# Side-chain swaps in a minibinder against protein-L-isoaspartate O-methyltransferase

Target, from Gammaproteobacteria: MKDPATRLIEQIRLDFEATADTTGLQSLAPEVEAALTRVPRHHFVPARQQSQAWDNTALPIGHQQTISQPFVVALMTQLLNLSPKARVLEVGTGCGYQTAILAELAREVFTIEVIPELAESARERLRTLGYDNVHTRVGDGHAGWPEEAPFDAIIVTAGAPRIPASLEEQLRPNGRMVIPVNSDWQSQDLVVATRNESGELDCQRVLAVRFVPLVGKKS

Starting binder, 88 residues: DKFKELVVEIGKKYGSEEFPKLLDYAVEQLKKNPDKYSEIHKEIGKILEKLAKKNKKSTEEEKNFATFMFFNYLNRVNIKLLREKKKQ

The target site consisted mostly of loops and strands. The binder's helix 4 ran across target Pro60, Gln64 to Thr66 and Arg210 to Pro213, reaching a helical patch around target Asp15 and Phe71. Its helix 3 lay against target Trp185 to Ser187 and Ala208, and its helix 1 met target Thr57 and Pro60.

All structures were computed, so every binding effect below is a prediction rather than a measurement. Each round modified the incumbent, the best design so far, and was compared with it. Swaps were carried forward only where stated.

## Round 1: Ile79→Gly

Binder Ile79, on helix 4, packed against target Asp15 and Phe71. Swapping it for glycine was predicted to be strongly deleterious. No bound arrangement could be modelled reliably. Glycine probably left this patch uncovered, and its flexibility may also have loosened the helix.

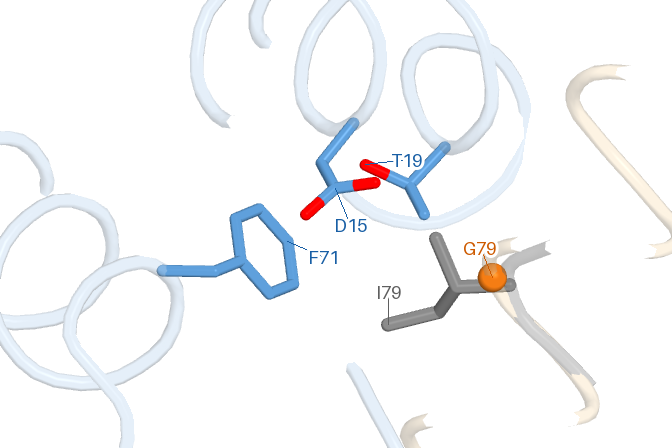
Ile79→Gly near target Asp15, Thr19 and Phe71, with the old side chain gray, the new residue orange and target residues blue. Each close-up shows one of several predicted models, with close polar atoms joined by dashes; the text goes by what most predictions agree on, which may be fewer bonds.

## Round 2: Tyr37→Phe and Ile79→His

Binder Tyr37, which rested on target Ala208 from helix 3, became phenylalanine, while histidine replaced Ile79 over target Asp15 and Phe71. The variant was a far poorer predicted binder. Its placement on the target was uncertain, and this round could not separate the swaps.

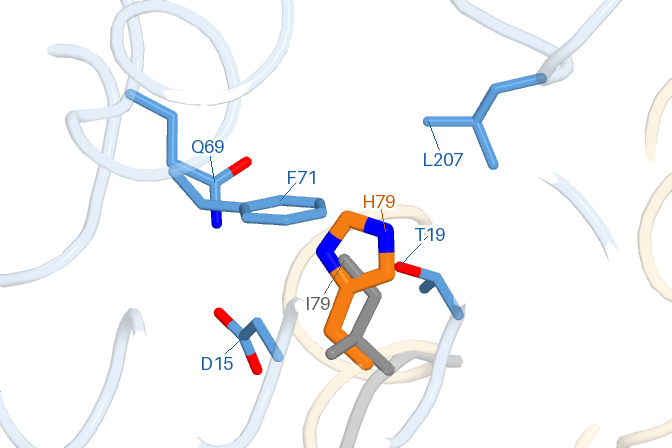
Ile79→His among target Asp15, Thr19, Gln69, Phe71 and Leu207.

## Round 3: Gly45→Ala and Glu62→Asp

Alanine replaced binder Gly45 (helix 3), which grazed target Gln186, and aspartate replaced Glu62 (helix 4), which lay against target Gln64. Together they were predicted to destabilize the complex greatly. Ala45 only brushed target Trp185 and Gln186, while Asp62 traded packing for a hydrogen bond to Gln64. The shorter acid may have fitted less well, but neither swap was tested alone.

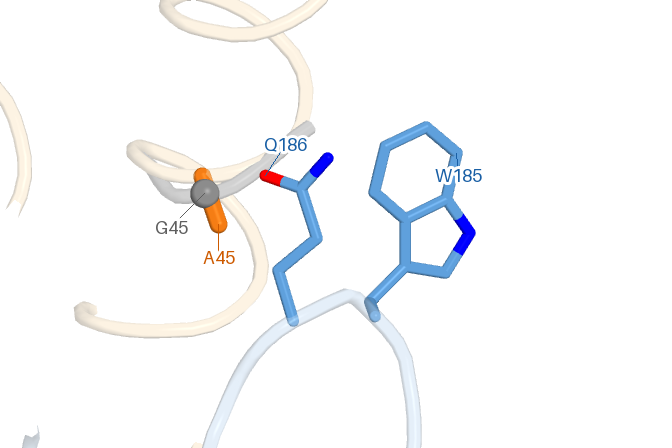
Gly45→Ala beside target Trp185 and Gln186.

## Round 4: Ile79→Met

Methionine took the place of binder Ile79 against target Asp15 and Phe71. Predicted binding was much poorer. Met79 kept both contacts and added target Thr19, but binder Tyr37 and Asn64 lost their packing on target Ala208 and Pro213, respectively. The longer, unbranched side chain may have shifted the whole binder.

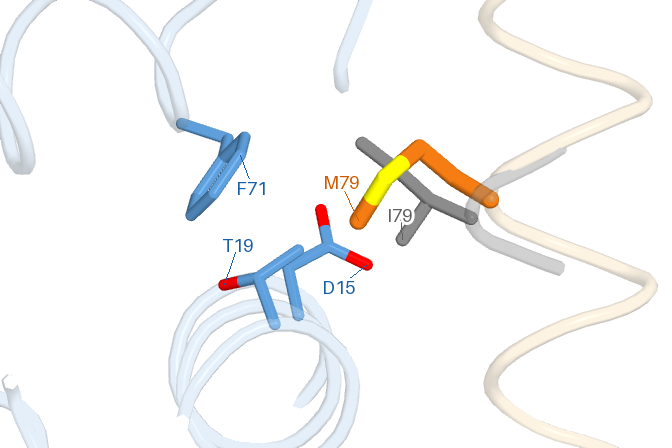
Ile79→Met with target Asp15, Thr19 and Phe71.

## Round 5: Gly45→Lys

Binder Gly45, in marginal contact with target Gln186, became lysine. The swap was predicted to be highly deleterious. Lys45 formed a salt bridge with target Asp184 and packed on Trp185, yet binder Tyr37 and His41 came away from target Ala208 and Ser187. Accommodating the long side chain possibly unseated helix 3.

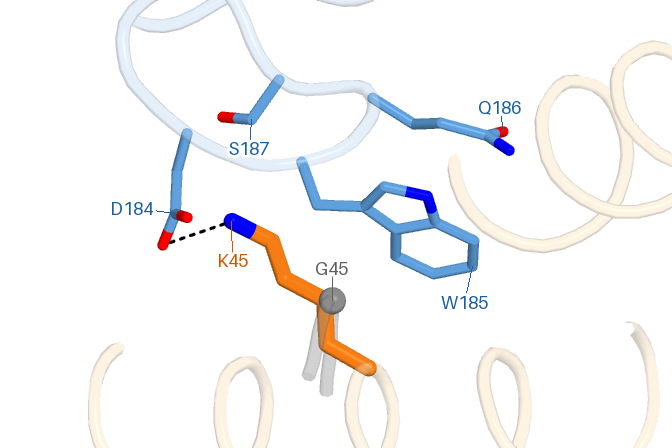
Gly45→Lys beside target Asp184 to Ser187.

## Round 6: Lys42→Glu

This swap reversed the charge of binder Lys42, a helix 3 residue that skimmed target Asp184 and Gln186. It was predicted to be neutral. Glu42 settled against target Ser187, while binder His41 moved from there to target Ala208 and Val209. Gains and losses apparently balanced.

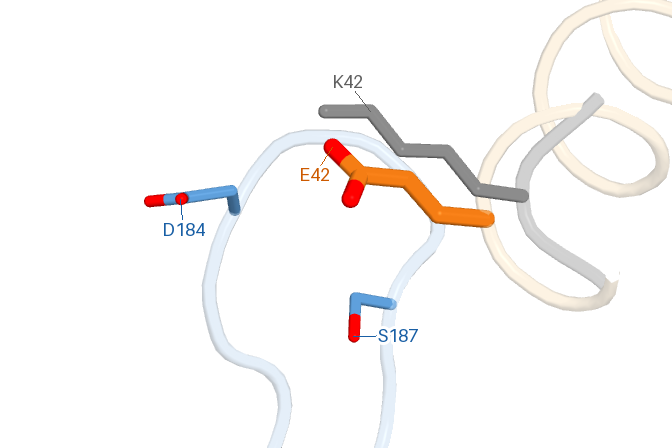
Lys42→Glu near target Asp184 and Ser187.

## Round 7: Gly45→Thr

Threonine replaced binder Gly45 at the edge of target Gln186. Predicted binding hardly changed. Thr45 packed against Gln186, although binder Glu49 lost its hydrogen bond to that residue. A small side chain evidently fitted here, which pointed indirectly to Asp62 as the liability in round 3.

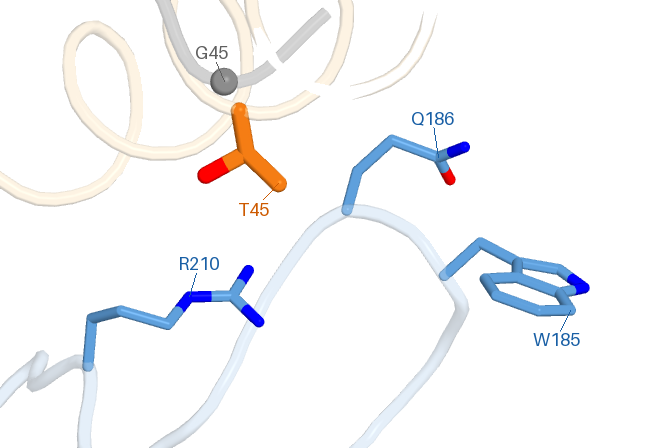
Gly45→Thr with target Trp185, Gln186 and Arg210.

## Round 8: Phe71→Gln

The binder's own Phe71, on helix 4, lay against target Arg210 and was swapped for glutamine. A far poorer predicted binder resulted. Gln71 still packed on Arg210 and added a hydrogen bond, but binder Asn64 lost target Pro213. An aromatic face can attract arginine's flat, charged group, and a hydrogen bond was probably an inadequate substitute.

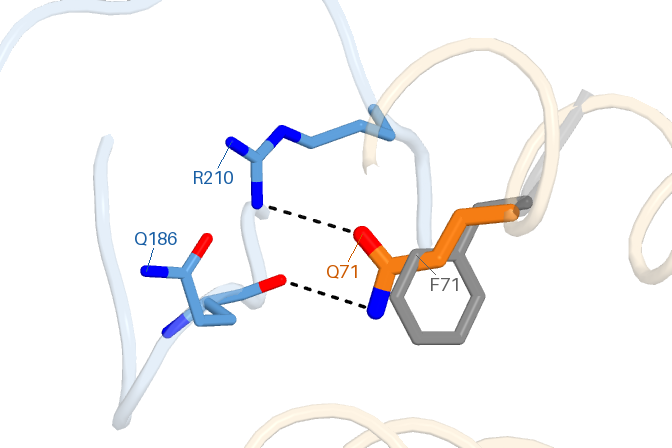
Binder Phe71→Gln beside target Gln186 and Arg210.

## Round 9: Ile79→His

Histidine alone now replaced binder Ile79 at target Asp15 and Phe71. It was predicted to destabilize the complex severely. No dependable binding geometry emerged, so this swap sufficed to account for round 2. A flat, polar ring presumably could not reproduce isoleucine's compact packing.

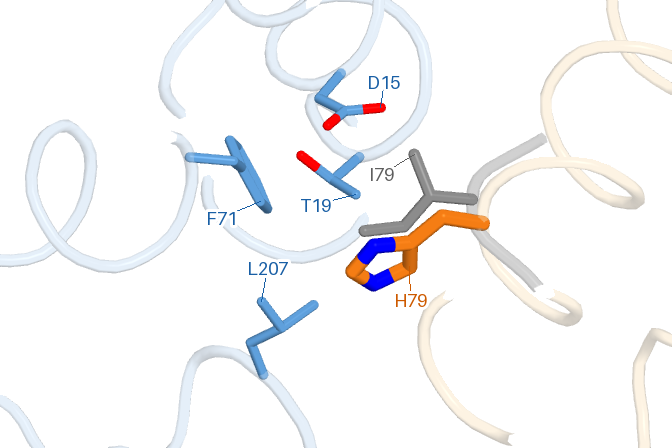
Ile79→His near target Asp15, Thr19, Phe71 and Leu207.

## Round 10: Ser38→Tyr

Binder Ser38, on helix 3, scarcely reached target Ala208 and was enlarged to tyrosine. The predicted effect was neutral. Tyr38 packed on Ala208 and hydrogen-bonded to target Arg205, but such peripheral contacts may have offered little advantage over contact with water.

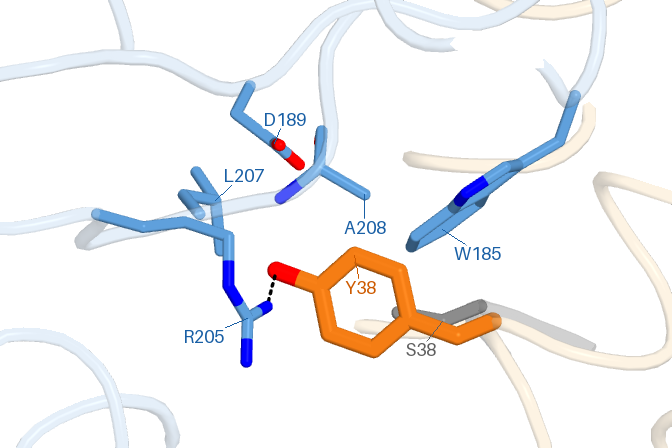
Ser38→Tyr among target Trp185, Arg205, Leu207 and Ala208.

## Round 11: Thr67→Lys and Phe71→Asn

On binder helix 4, Thr67 lightly touched target Arg210 and Phe71 packed against it. Swapping them for lysine and asparagine was predicted to be strongly deleterious. The binder could not be placed with confidence. Charge repulsion from Arg210, loss of the aromatic ring, or both may have been responsible.

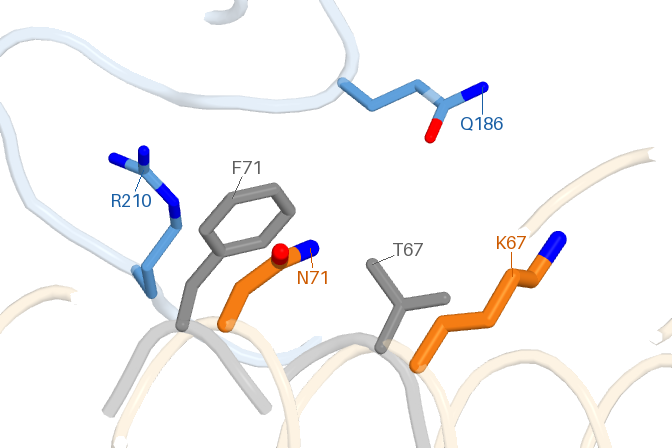
Binder Thr67→Lys and Phe71→Asn near target Gln186 and Arg210.

## Round 12: Gly45→Ser and Arg76→Tyr

Serine replaced binder Gly45 near target Gln186, and tyrosine replaced Arg76, which leaned on target Thr57 from helix 4. The pair was predicted to be neutral. Ser45 made only glancing contacts and Tyr76 preserved the packing on Thr57, suggesting that the arginine's charge was dispensable in this incumbent.

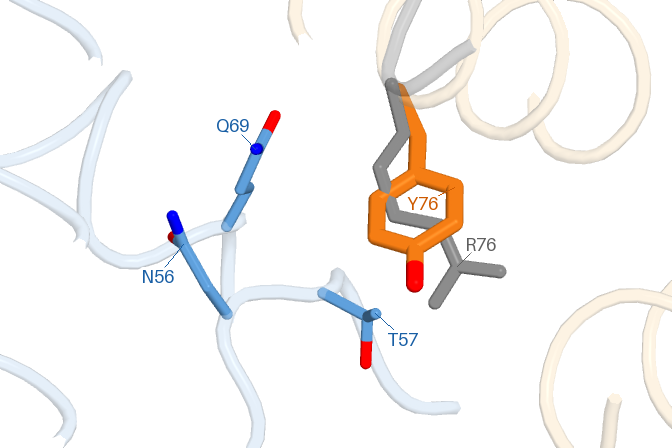
Arg76→Tyr with target Asn56, Thr57 and Gln69.

## Round 13: Glu62→Thr and Ile79→Lys

Binder Glu62, against target Gln64, became threonine, and Ile79, against target Asp15 and Phe71, became lysine. This variant was a much poorer predicted binder. No credible complex was obtained, despite lysine's potential to pair with Asp15. That matched the sensitivity of position 79, although Thr62 may have contributed.

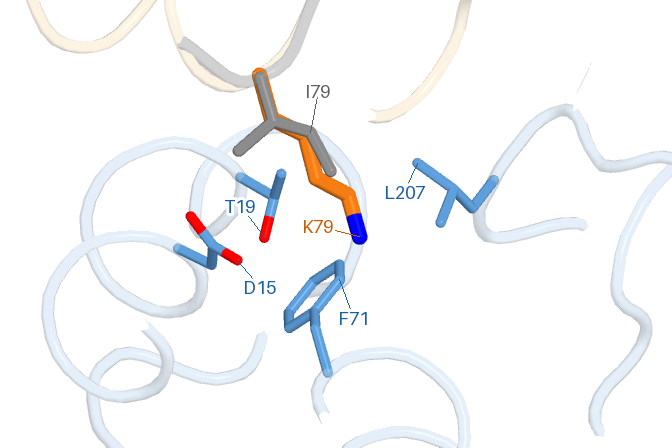
Ile79→Lys, superimposed on the earlier design's bound position, with target Asp15, Thr19, Phe71 and Leu207.

## Round 14: Asn75→Leu

Binder Asn75, on helix 4, made only faint contact with target Gln69 and Ala208. Leucine there was predicted to stabilize the complex greatly, and the variant became the incumbent. Leu75 packed against target Leu207, while binder His41 left target Ser187 for Ala208 and Val209. A similar His41 shift had accompanied a neutral outcome in round 6, so the likelier causes were the new hydrophobic contact and leucine's stronger preference for helices.

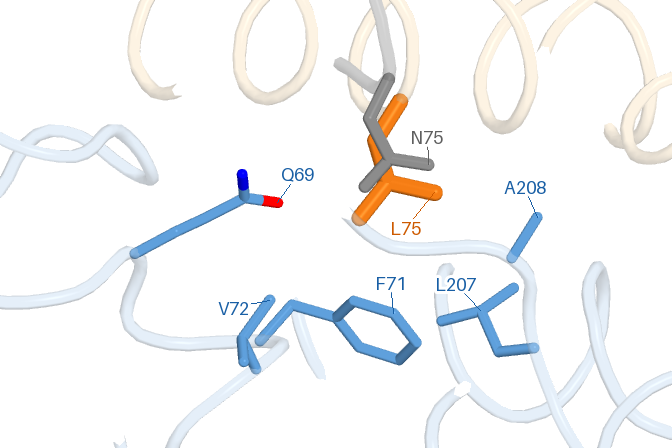
Asn75→Leu among target Gln69, Phe71, Val72, Leu207 and Ala208.

## Round 15: Tyr14→Arg and Glu61→Arg

Binder Tyr14 (helix 1) and Glu61 (helix 4), both just within reach of target Gln64, became arginines. Predicted binding matched that of the Leu75 incumbent fairly closely. Arg14 remained marginal, while Arg61 packed on Gln64 and hydrogen-bonded to the backbone of target His63. Ordering a flexible side chain may have offset that gain.

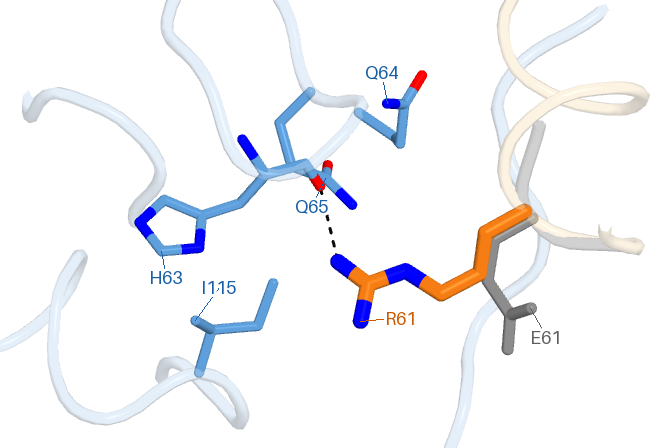
Glu61→Arg near target His63, Gln64, Gln65 and Ile115.

## Round 16: Phe65→Ser

Binder Phe65, on helix 4, covered target Pro60, Gln64, Gln65 and Thr66. Reducing it to serine was predicted to be neutral. Ser65 hardly met the target, while binder Lys42 gained a salt bridge to target Asp184. Compensation elsewhere was possible, but the contacts did not clearly explain this tolerance.

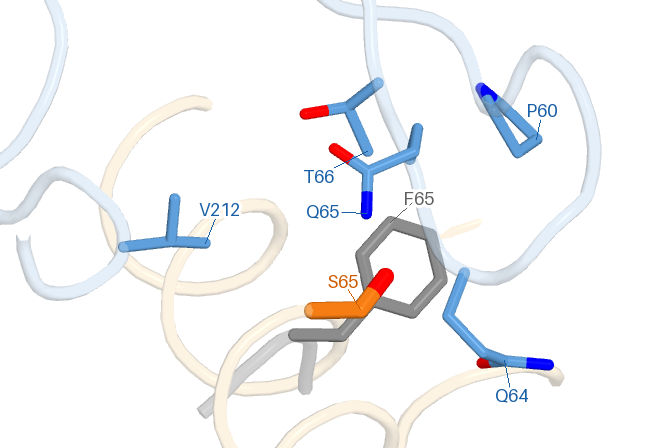
Phe65→Ser with target Pro60, Gln64, Gln65, Thr66 and Val212.

## Round 17: Leu6→Gln

Glutamine replaced binder Leu6, which sat on target Pro60 from helix 1. The complex was predicted to be about as stable as before. Gln6 retained that contact and hydrogen-bonded to target Gln52, perhaps making up for its lower hydrophobicity.

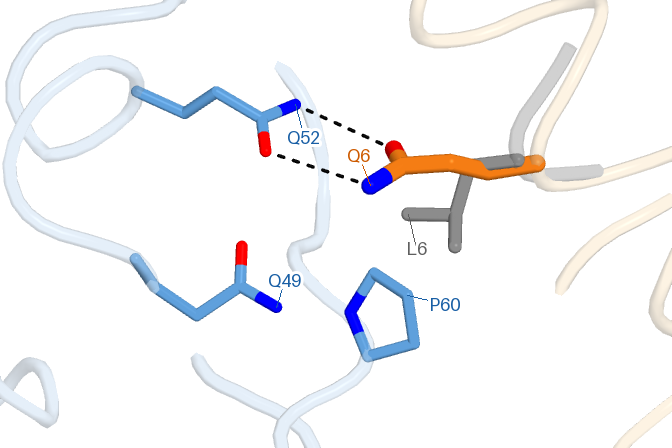
Leu6→Gln beside target Gln49, Gln52 and Pro60.

## Round 18: Phe68→Thr and Asn72→Asp

On binder helix 4, threonine replaced Phe68, which packed on target Thr66, Phe211 and Val212, and aspartate replaced Asn72, which hydrogen-bonded to target Gln69. The pair was predicted to be beneficial and was carried forward.

Thr68 kept the packing on Phe211 and Val212 and hydrogen-bonded to target Arg210's side chain and to the backbones of Arg210 and Val212. Asp72 kept the Gln69 bond and added one to the backbone of target Ala58. A smaller, polar residue at 68 may have let the helix engage the loop backbones more closely, although neither swap could be credited alone.

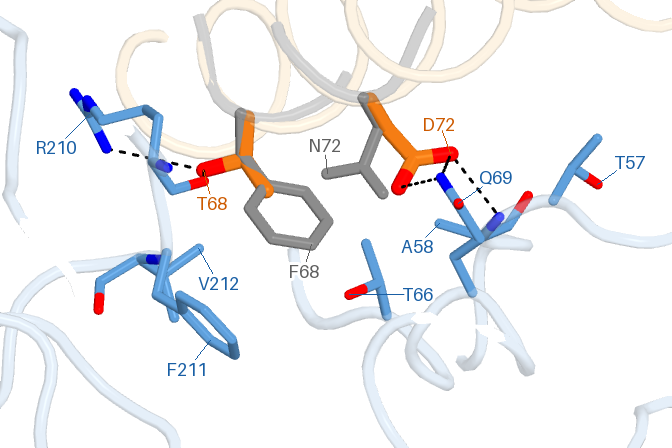
Phe68→Thr and Asn72→Asp among target Ala58, Thr66, Gln69 and Arg210 to Val212.

## Asn75→Leu, Phe68→Thr and Asn72→Asp combined

The last incumbent carried these three swaps and was the best design overall. It was a far better predicted binder than the start, with a confidently modelled interface.

Final binder: DKFKELVVEIGKKYGSEEFPKLLDYAVEQLKKNPDKYSEIHKEIGKILEKLAKKNKKSTEEEKNFATTMFFDYLLRVNIKLLREKKKQ

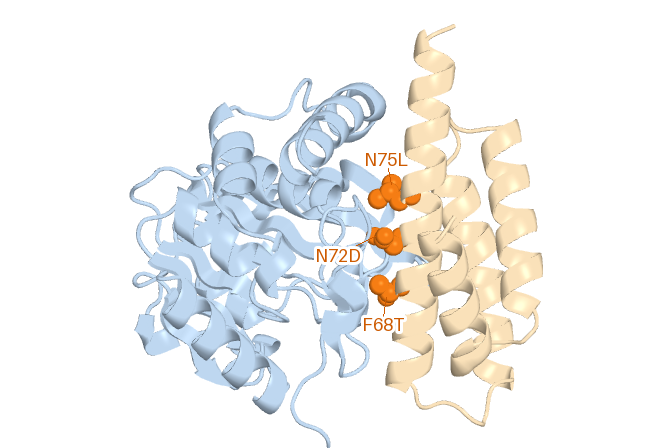
The whole final complex, with the target pale blue, the binder pale orange and side chains differing from the start as orange spheres.

## What the predictions favored

Binder helix 4 carried the interface. The predictions favored compact, branched isoleucine at 79 against target Asp15 and Phe71, and an aromatic ring at binder position 71 against target Arg210. Leucine at 75 gave the largest predicted gain, although its packing on target Leu207 was not evident in the final model. Threonine at 68 and aspartate at 72 were favored as a pair, bonding to target loop backbones. Keeping binder Glu62 appeared prudent, though it was never changed alone.

Binder positions 6, 14, 38, 42, 61, 65 and 76 tolerated the swaps tried, and position 45 accepted serine or threonine. The predictions favored avoiding lysine at 45, polar amides at 71, and glycine, histidine, methionine or probably lysine at 79. An added hydrogen bond or salt bridge was not enough to improve predicted binding, particularly when existing packing was lost.